Engineer: What is the target?

Analyst: It is a DUF5397 family protein from Acidithiobacillus, and the sequence may cover just one domain. The binder is an antibody Fv, with a heavy chain (HC) and a light chain (LC). Its site on the target is a largely hydrophobic patch of strands and loops, together with the nearby C-terminal tail.

Engineer: The target sequence is MPPLLENVLYNHEIRRVPMQPHIAGFPHPELIGTFRQFGPFGIPYQILKEGHDTVKGWTVEIEVPQTGERLEYPLKDALDDPEAR

The starting design is VH: EVQLVESGGGLVQPGGSLRLSCVASGLTYNQNAMSWVRQAPGKGLEWVSAISYNGAYIYYSDSVKGRFTISRDSSMNTLYLQMDSLRVEDTAVYFCARHELVLPKPRASPSIFLAYWGQGTLVTVSS VL: QSVVTQPPSVSAAPGQKVTISCSGGSFDFRKYGVSWYQQLPGTAPKLLIYDNDKRASGIPDRFSGSKSGTSATLDITGLQTGDEADYYCGTLDSKRSEVVFGGGTKLTVL

Computed backbone of the complex, before any changes:
């Protein structure tokens, strides 16, 4: 069996949509749409939406306006970051 | 290629004032925070002040609060430090430095550090 | 006083290895990464290491950084007389909105 074919089958099975009930929601929906910056000396980012509830805590999806980059960012770090002004 | 050139140092009496300048060149974006860092003769590095990329956030060490004022011009290529009520303990070489930020990898914090430094300008406060 | 501690001095012979430590005491000073700076006599500081273990452009691989628990280290192997300098660790204290340096370590190459 070629490794590429096996990887495609594995990825296909992983992509199935879960049908599990949602028990807990994102703890800070008020942050969605707001702008913060990476620490006191950083550059701004926008919180676009909730990310994932991981073993290390919730994440958010952010966008960096200066670069257009989107990335997943720890919620606890977003809460510690200052508002962008 | 980033270059930072400080000027404005000199000899001044206690209670006097000086204005330091730092001209930055070679920047494709002037989108980073800037700091002043000083070093007294024979001593270590002491952070003095920082200003955010757009000037909206300004921070000072406790040792200079109320006496020093950091600013940057509207082009954001020149950094200033207005030093008032100077004391003998303010005697140091003053460096300007430019912050760099590495964007976080997924679920990680960013990295922030002082990537570029000028050669410094000497301020001597003496009677 | 600095809340980030470094040994005041280290020394070794040419060709040997030294390790310089940097520890932050009671707070997690490493949130935004640890950086290391070299200051040769009479010169400005120069960035050696950023983000704990990444070398700045032009820095040879005999300089390496790491972090473990509550401390960070700078390792310098193959010591040369030109490595005699003061070495500083630095980080960002986001809660106090400050850049923090260690007290510095003077390296002597005997």
């Amino acid at each position: 069996m070629p490794p590429l074919l096996e990887n495609v089958l594995y990825n296909h099975e992983i992509r199935r949509v879960p049908m599990q009930p949602h028990i807990a929601g994102f703890p800070h929906p008020e942050l969605i749409g707001t702008f913060r910056q990476f620490g006191p000396f950083g550059i701004p980012y926008q919180i676009l939406k909730e990310g994932h509830d991981t073993v290390k805590g919730w994440t958010v999806e952010i966008e960096v306006p200066q670069t257009g980059e989107r990335l997943e960012y720890p919620l606890k770090d977003a809460l510690d970051d200052p508002e962008a002004r | 290629e980033v270059q930072l050139v400080e000027s404005g140092g000199g000899l001044v009496q206690p209670g006097g004032s000086l204005r330091l300048s730092c001209v930055a060149s070679g920047l494709t974006y002037n989108q980073n925070a800037m700091s002043w860092v000083r070093q007294a003769p024979g001593k270590g590095l002491e952070w003095v002040s920082a200003i955010s990329y757009n000037g909206a956030y300004i921070y000072y060490s406790d040792s200079v609060k109320g006496r020093f004022t950091i600013s940057r011009d509207s082009s954001m290529n020149t950094l200033y430090l207005q030093m008032d009520s100077l004391r003998v303990e303010d005697t140091a070489v003053y460096f300007c430095a430019r912050h760099e930020l590495v964007l976080p990898k997924p679920r990680a914090s960013p990295s922030i550090f002082l990537a570029y430094w000028g050669q410094g300008t000497l301020v001597t406060v003496s009677s | 006083q600095s809340v980030v501690t470094q040994p005041p001095s280290v020394s070794a012979a040419p060709g040997q290895k030294v390790t310089i430590s940097c520890s932050g005491g009671s707070f997690d000073f490493r949130k935004y990464g640890v950086s290391w700076y070299q200051q040769l006599p009479g010169t400005a500081p120069k960035l050696l290491i950023y983000d704990n273990d990444k070398r700045a452009s032009g820095i040879p691989d005999r300089f390496s950084g790491s972090k473990s628990g509550t401390s960070a280290t700078l390792d310098i192997t193959g010591l040369q007389t030109g490595d005699e300098a003061d070495y500083y660790c630095g980080t960002l204290d986001s809660k106090r909105s400050e850049v923090v340096f260690g007290g510095g370590t003077k390296l002597t190459v005997l």

How do they meet?

Analyst: Numbering runs sequentially along each chain, without an antibody scheme. Target F41 sits among HC A33, W47, A50, Y59 and H99 and LC L92 and V99. CDR-H3 lies against target F38, CDR-H2 reaches the tail from P82 to R85, and CDR-H1 touches Q66. All the structures and outcomes here come from computation, and none has been checked by experiment.

Engineer: Take LC S94K, in CDR-L3, where the serine only grazes target P40. What does lysine do?

Analyst: It is predicted to be neutral, so the starting sequence remains the working design. The lysine rests against target D80, while LC K31 loses its salt bridge to that same aspartate. One interaction may simply be replacing another.

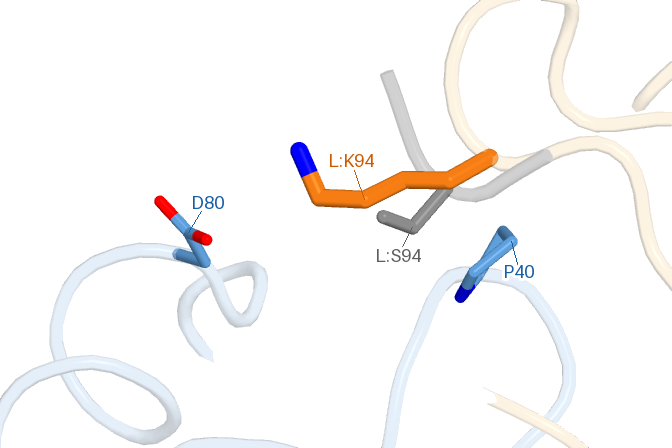
LC S94K is shown near target P40 and D80, with the old side chain in gray, the new one in orange and target residues in blue. Only one of the repeated predictions is pictured each time, with dashes for its possible hydrogen bonds; the text counts only contacts that most of the models share.

Engineer: What about HC A50M? That CDR-H2 alanine lies against target F41.

Analyst: The design is inferior by the score, and the edit is dropped. The prediction gives no reliable pose, so there are no new contacts to describe. Methionine may be too long for the space around F41, but that is a guess from its size.

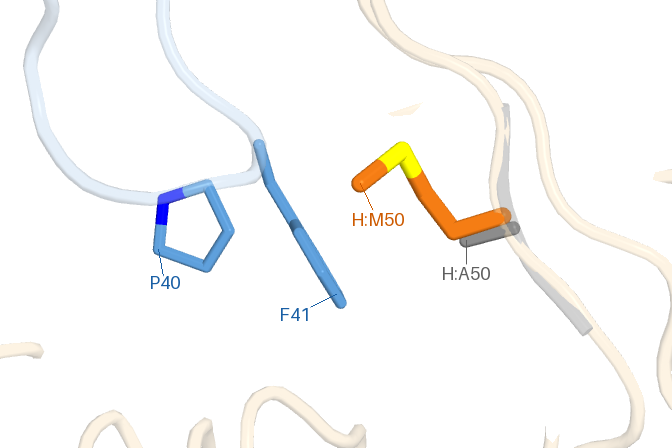
HC A50M is shown with target P40 and F41.

Engineer: One design combines HC A108G/P110A with LC L92I. In CDR-H3, A108 brushes target Y73 and P74, and P110 rests on F38. In CDR-L3, L92 meets target P40 and F41. How does it fare?

Analyst: It ranks higher and becomes the working design. HC G108 lightly touches target E72, Y73, P74 and D77, HC A110 still meets F38, and LC I92 keeps P40 and F41. The contacts change too little to explain the gain. Glycine and the loss of a proline could let CDR-H3 settle differently, and isoleucine could fit better, but this design cannot separate those possibilities.

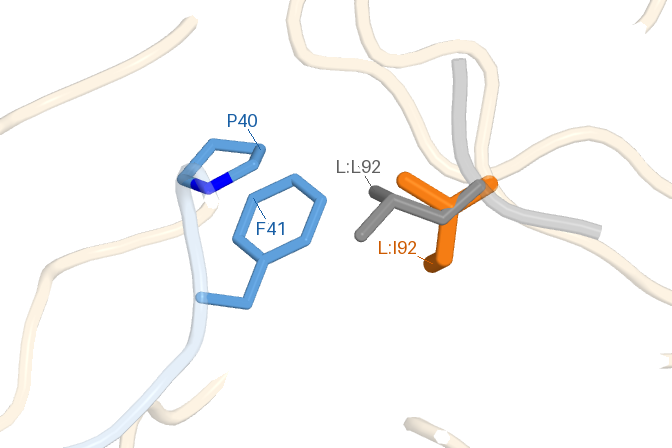
LC L92I is shown with target P40 and F41.

Engineer: Suppose LC I92L goes in alone, restoring leucine where isoleucine contacts target P40 and F41.

Analyst: That is predicted to be deleterious, so isoleucine stays. Leucine now reaches F41 but not P40, and HC I112 loses its own contact with F41. Isoleucine branches closer to the backbone, which seems to suit this target loop. It is therefore helpful in this background, although the separate effects of the accompanying CDR-H3 edits remain unknown.

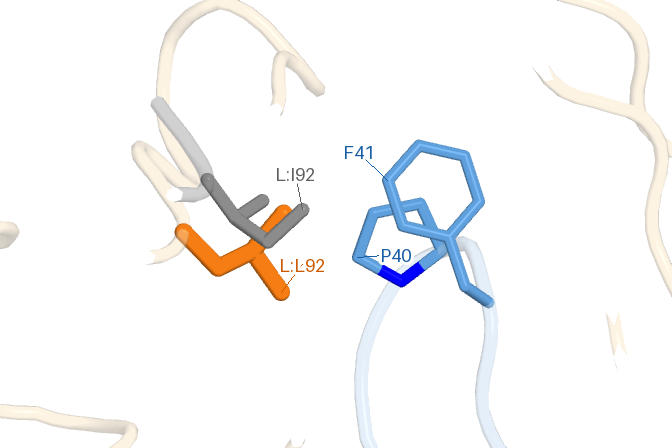
LC I92L is shown with target P40 and F41.

Engineer: HC Y59, in CDR-H2, lies against target P40 and F41 and hydrogen bonds to the P40 backbone. What happens with Y59W?

Analyst: The ranking hardly moves, and the working design keeps tyrosine. Tryptophan covers the same residues without the hydrogen bond, and HC A56 loses its backbone hydrogen bond to target R85. Either the larger ring compensates or those bonds contribute little.

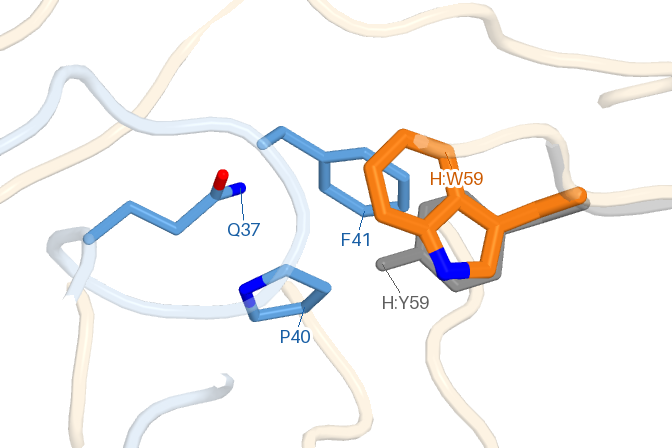
HC Y59W is shown with target Q37, P40 and F41.

Engineer: And HC L101T, in CDR-H3? The leucine rests on target F38.

Analyst: This edit is computed to be favorable and is carried forward. Threonine keeps F38, adds contact with target I43 and hydrogen bonds to its backbone. Elsewhere, HC Q31 meets target P44, HC I112 meets G42 and LC Y32 meets P40, while HC N54, A56 and Y57 let go of R85. Threonine offers both a methyl group and a hydroxyl, which probably suits a spot where hydrophobic side chains border accessible backbone.

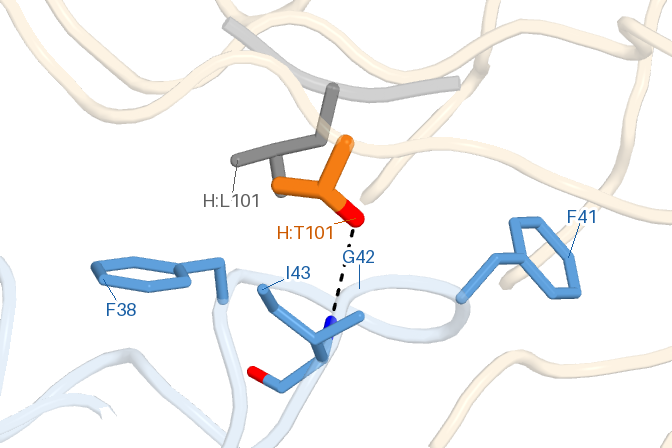
HC L101T is shown with target F38, F41, G42 and I43.

Engineer: In CDR-H1, HC Q31 now touches target P44. How does Q31F compare?

Analyst: By the model, it is more likely to bind, and F31 joins the working design. The phenylalanine contacts target I43, P44, P65 and Q66, and its backbone hydrogen bonds to Q66, although LC Y32 slips off P40. Proline rings make good partners for an aromatic face, so better coverage of this mostly nonpolar patch is the likely reason.

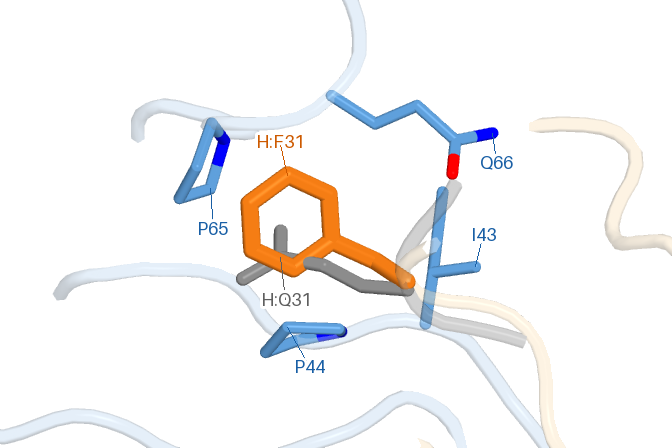
HC Q31F is shown with target I43, P44, P65 and Q66.

Engineer: HC A50 still sits against target F41. What does A50M do in this background?

Analyst: It ranks far lower, and alanine stays. This time there is a pose to examine. Methionine touches F41, but HC A33 loses that contact and HC Y59 loses its hydrogen bond to the P40 backbone, while LC S94 comes against P40. The long side chain appears to crowd the pocket and disturb how the target loop sits, which would fit both results for this edit.

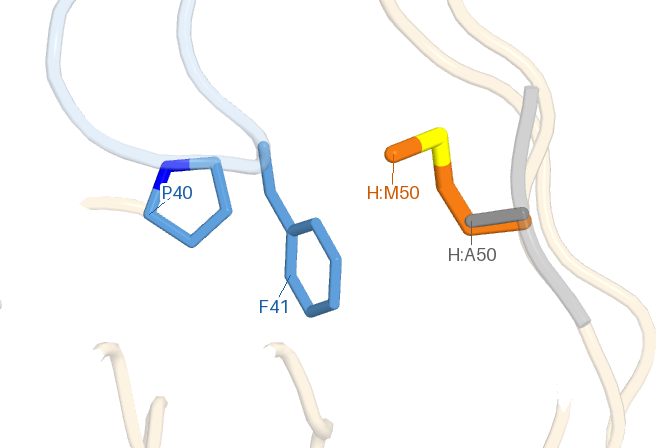
HC A50M is shown with target P40 and F41.

Engineer: Consider HC Y57R, in CDR-H2. The tyrosine contacts target Q37, P82 and E83 and hydrogen bonds to the E83 backbone.

Analyst: Arginine is superior by the score and enters the working design. It gives up Q37 but retains P82, E83 and the backbone bond, and HC N54 gains a hydrogen bond to the backbone of target A84. A positive charge may suit a stretch containing target D80, D81 and E83. No salt bridge from the arginine appears, though, so that explanation is tentative.

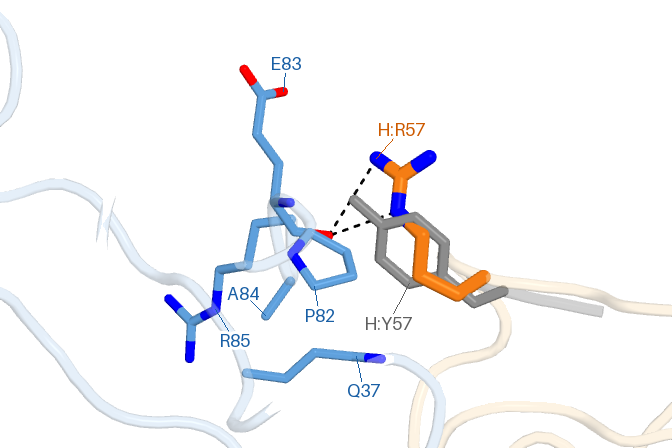
HC Y57R is shown with target Q37, P82, E83, A84 and R85.

Engineer: LC V99, in CDR-L3, is another neighbor of target F41. What comes of V99A?

Analyst: It is computed to make little difference, and valine is retained. Alanine only just reaches F41. The other residues around that ring apparently hold it well enough without the valine.

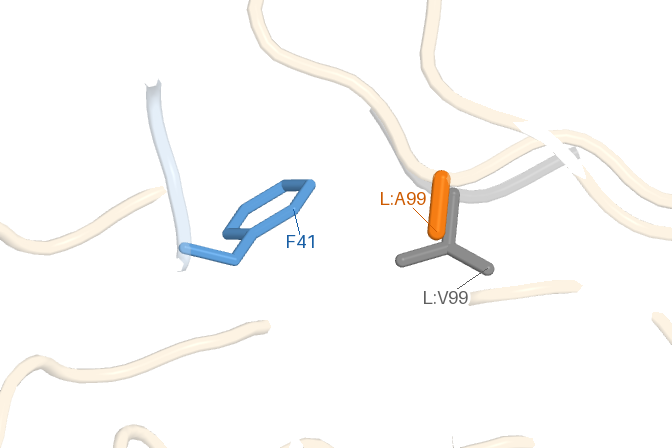
LC V99A is shown with target F41.

Engineer: Now take HC R57Y/P106E with LC I92D. R57 contacts target P82 and E83 and bonds to the E83 backbone. P106, in CDR-H3, has no stable partner, and I92 lies against target P40 and F41.

Analyst: The combination is computed to be strongly unfavorable and is discarded. HC Y57 keeps the arginine's contacts and adds target Q37 and R85, HC E106 lies against the like-charged target E72, and LC D92 retains only F41. HC F31 and A56 gain backbone hydrogen bonds, but those from HC N54 to target A84 and HC Y59 to P40 disappear. Charge repulsion, an acid beside a hydrophobic ring and the reversal of a helpful edit could all contribute, and the blame cannot be assigned to any one.

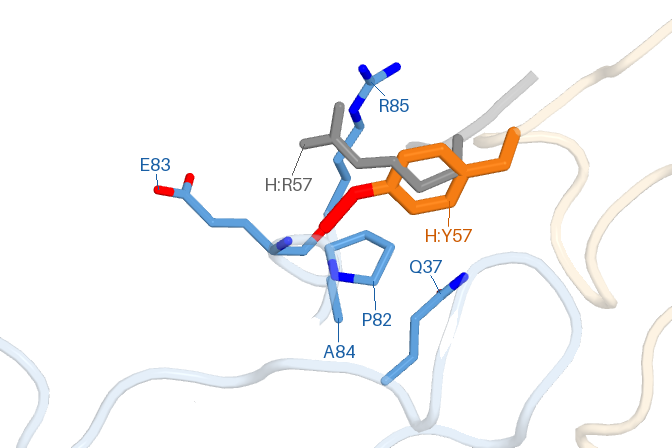
HC R57Y is shown with target Q37, P82, E83, A84 and R85.

Engineer: What about HC R107S? This CDR-H3 arginine makes only glancing contact with target K56.

Analyst: It ranks about level, leaving the working design unchanged. Serine makes no lasting contact. Removing a positive charge near a lysine might have helped, but the two are probably too loosely associated for it to matter.

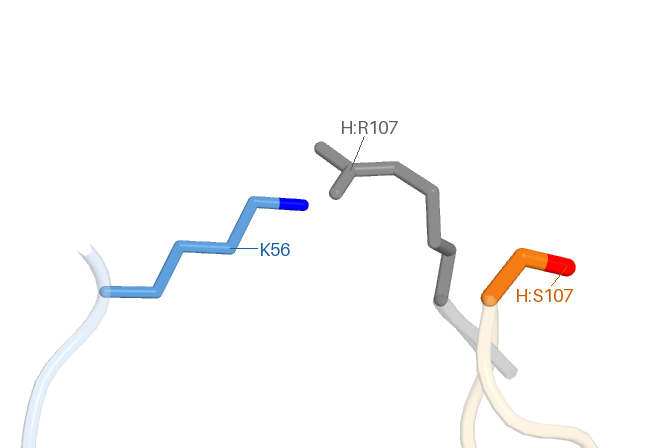
HC R107S is shown with target K56.

Engineer: Beside it, HC P106 has no consistent contact with the target. Does P106T change anything?

Analyst: The prediction is neutral, and proline stays. Threonine finds no regular partner either, which suggests that the loop does not depend on proline's rigidity here.

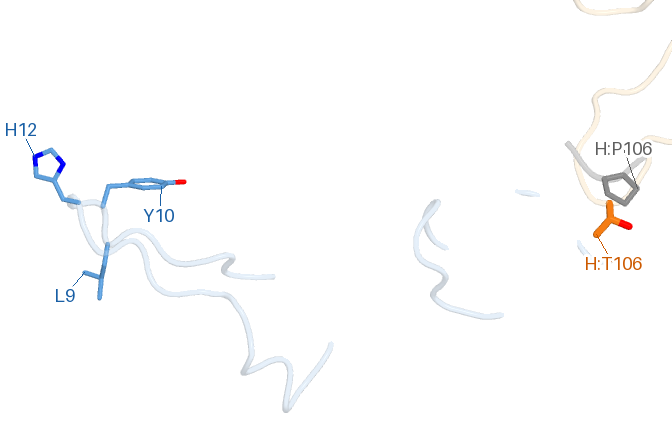
HC P106T is shown with target L9, Y10 and H12.

Engineer: How about HC Y59N, replacing the tyrosine that contacts target P40 and F41 and bonds to the P40 backbone?

Analyst: It is neither superior nor inferior by the score, so it is not adopted. Asparagine only skims P40 and F41, and HC I112 picks up target G39. Since tryptophan is also neutral, neither the tyrosine's hydrogen bond nor its ring seems essential, however convincing those contacts look.

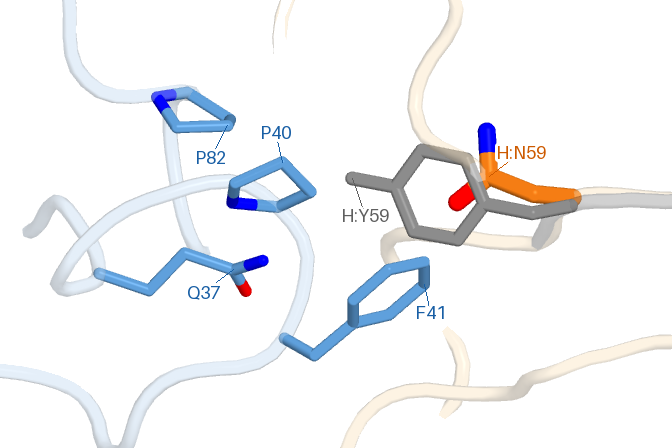
HC Y59N is shown with target Q37, P40, F41 and P82.

Engineer: Take HC F31Y/T101I/L103G. F31 currently rests on target P44, P65 and Q66. T101 contacts F38 and I43 and bonds to the I43 backbone, while L103, also in CDR-H3, meets F38, V64 and E69.

Analyst: By the model, this design is much less likely to bind, and none of its edits is kept. HC Y31 touches target I43 and Q66 but neither proline. HC I101 keeps F38 and I43 without the hydrogen bond, and HC G103 has no stable contact. At the tail, HC N54 loses its bond to target A84, and HC R57 comes near the like-charged R85. Lost nonpolar packing and hydrogen bonding plausibly add up, but no edit is isolated.

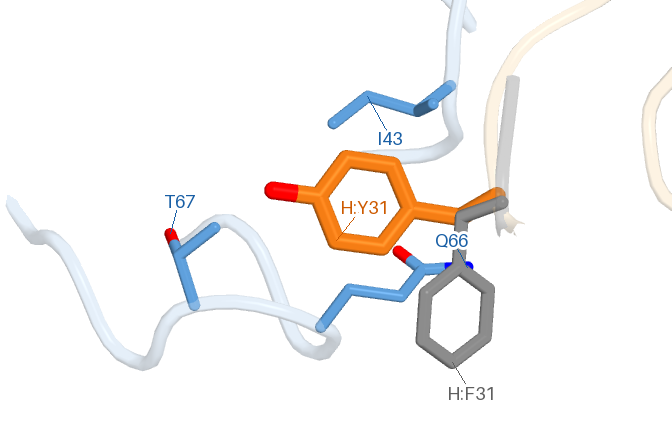
HC F31Y is shown with target I43, Q66 and T67, with the old binder laid onto the new pose.

Engineer: And HC P106V, at the proline with no steady target partner?

Analyst: That is predicted to be neutral, and the working design stands. Like threonine, valine stays out of regular contact, so this position seems to tolerate small uncharged residues.

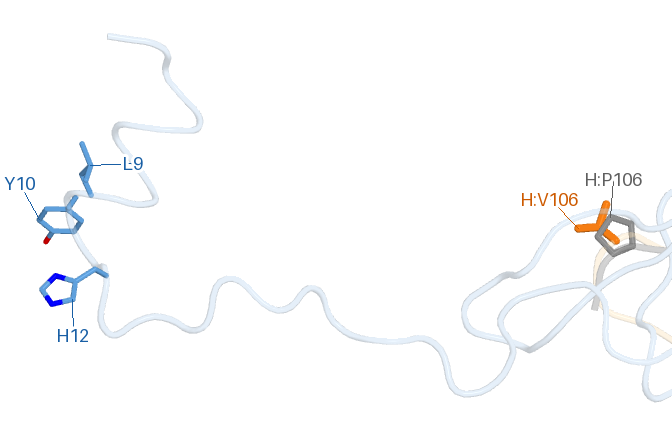
HC P106V is shown with target L9, Y10 and H12.

Engineer: Which design is best overall?

Analyst: The one carrying HC Q31F/Y57R/L101T/A108G/P110A and LC L92I. It ranks far higher than the start, and its interface is predicted with confidence.

Its sequence is VH: EVQLVESGGGLVQPGGSLRLSCVASGLTYNFNAMSWVRQAPGKGLEWVSAISYNGARIYYSDSVKGRFTISRDSSMNTLYLQMDSLRVEDTAVYFCARHETVLPKPRGSASIFLAYWGQGTLVTVSS VL: QSVVTQPPSVSAAPGQKVTISCSGGSFDFRKYGVSWYQQLPGTAPKLLIYDNDKRASGIPDRFSGSKSGTSATLDITGLQTGDEADYYCGTIDSKRSEVVFGGGTKLTVL

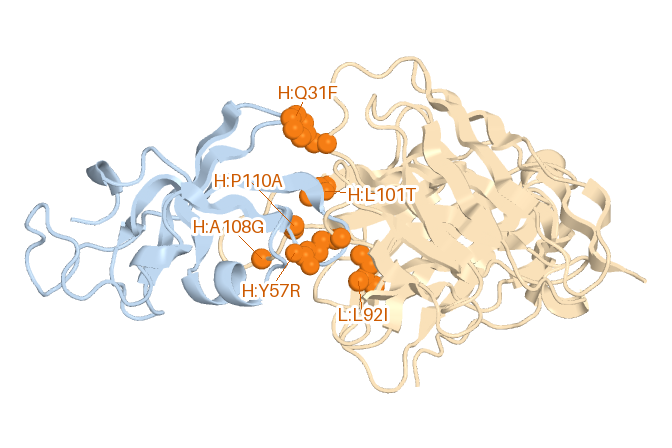
The whole final complex is shown with the target in pale blue, the binder in pale orange and side chains that differ from the start as orange spheres.

Engineer: So what does this target want from a binder?

Analyst: The predictions favor a close, largely nonpolar fit around target F38, P40 and F41, with a small alanine at HC 50 and isoleucine over leucine at LC 92. They favor threonine at HC 101 to reach the target I43 backbone, phenylalanine at HC 31 against P44 and P65, and arginine at HC 57 beside P82 and E83. HC L103 and P104 cover target F38 and its neighbors, though neither is varied alone. HC 59, 106 and 107 and LC 94 and 99 tolerate the single edits tried.

The clearest thing to avoid is a long side chain at HC 50, which appears to crowd target F41. Acids at LC 92 or HC 106 and glycine at HC 103 also look risky, though the evidence against them comes only from combined edits.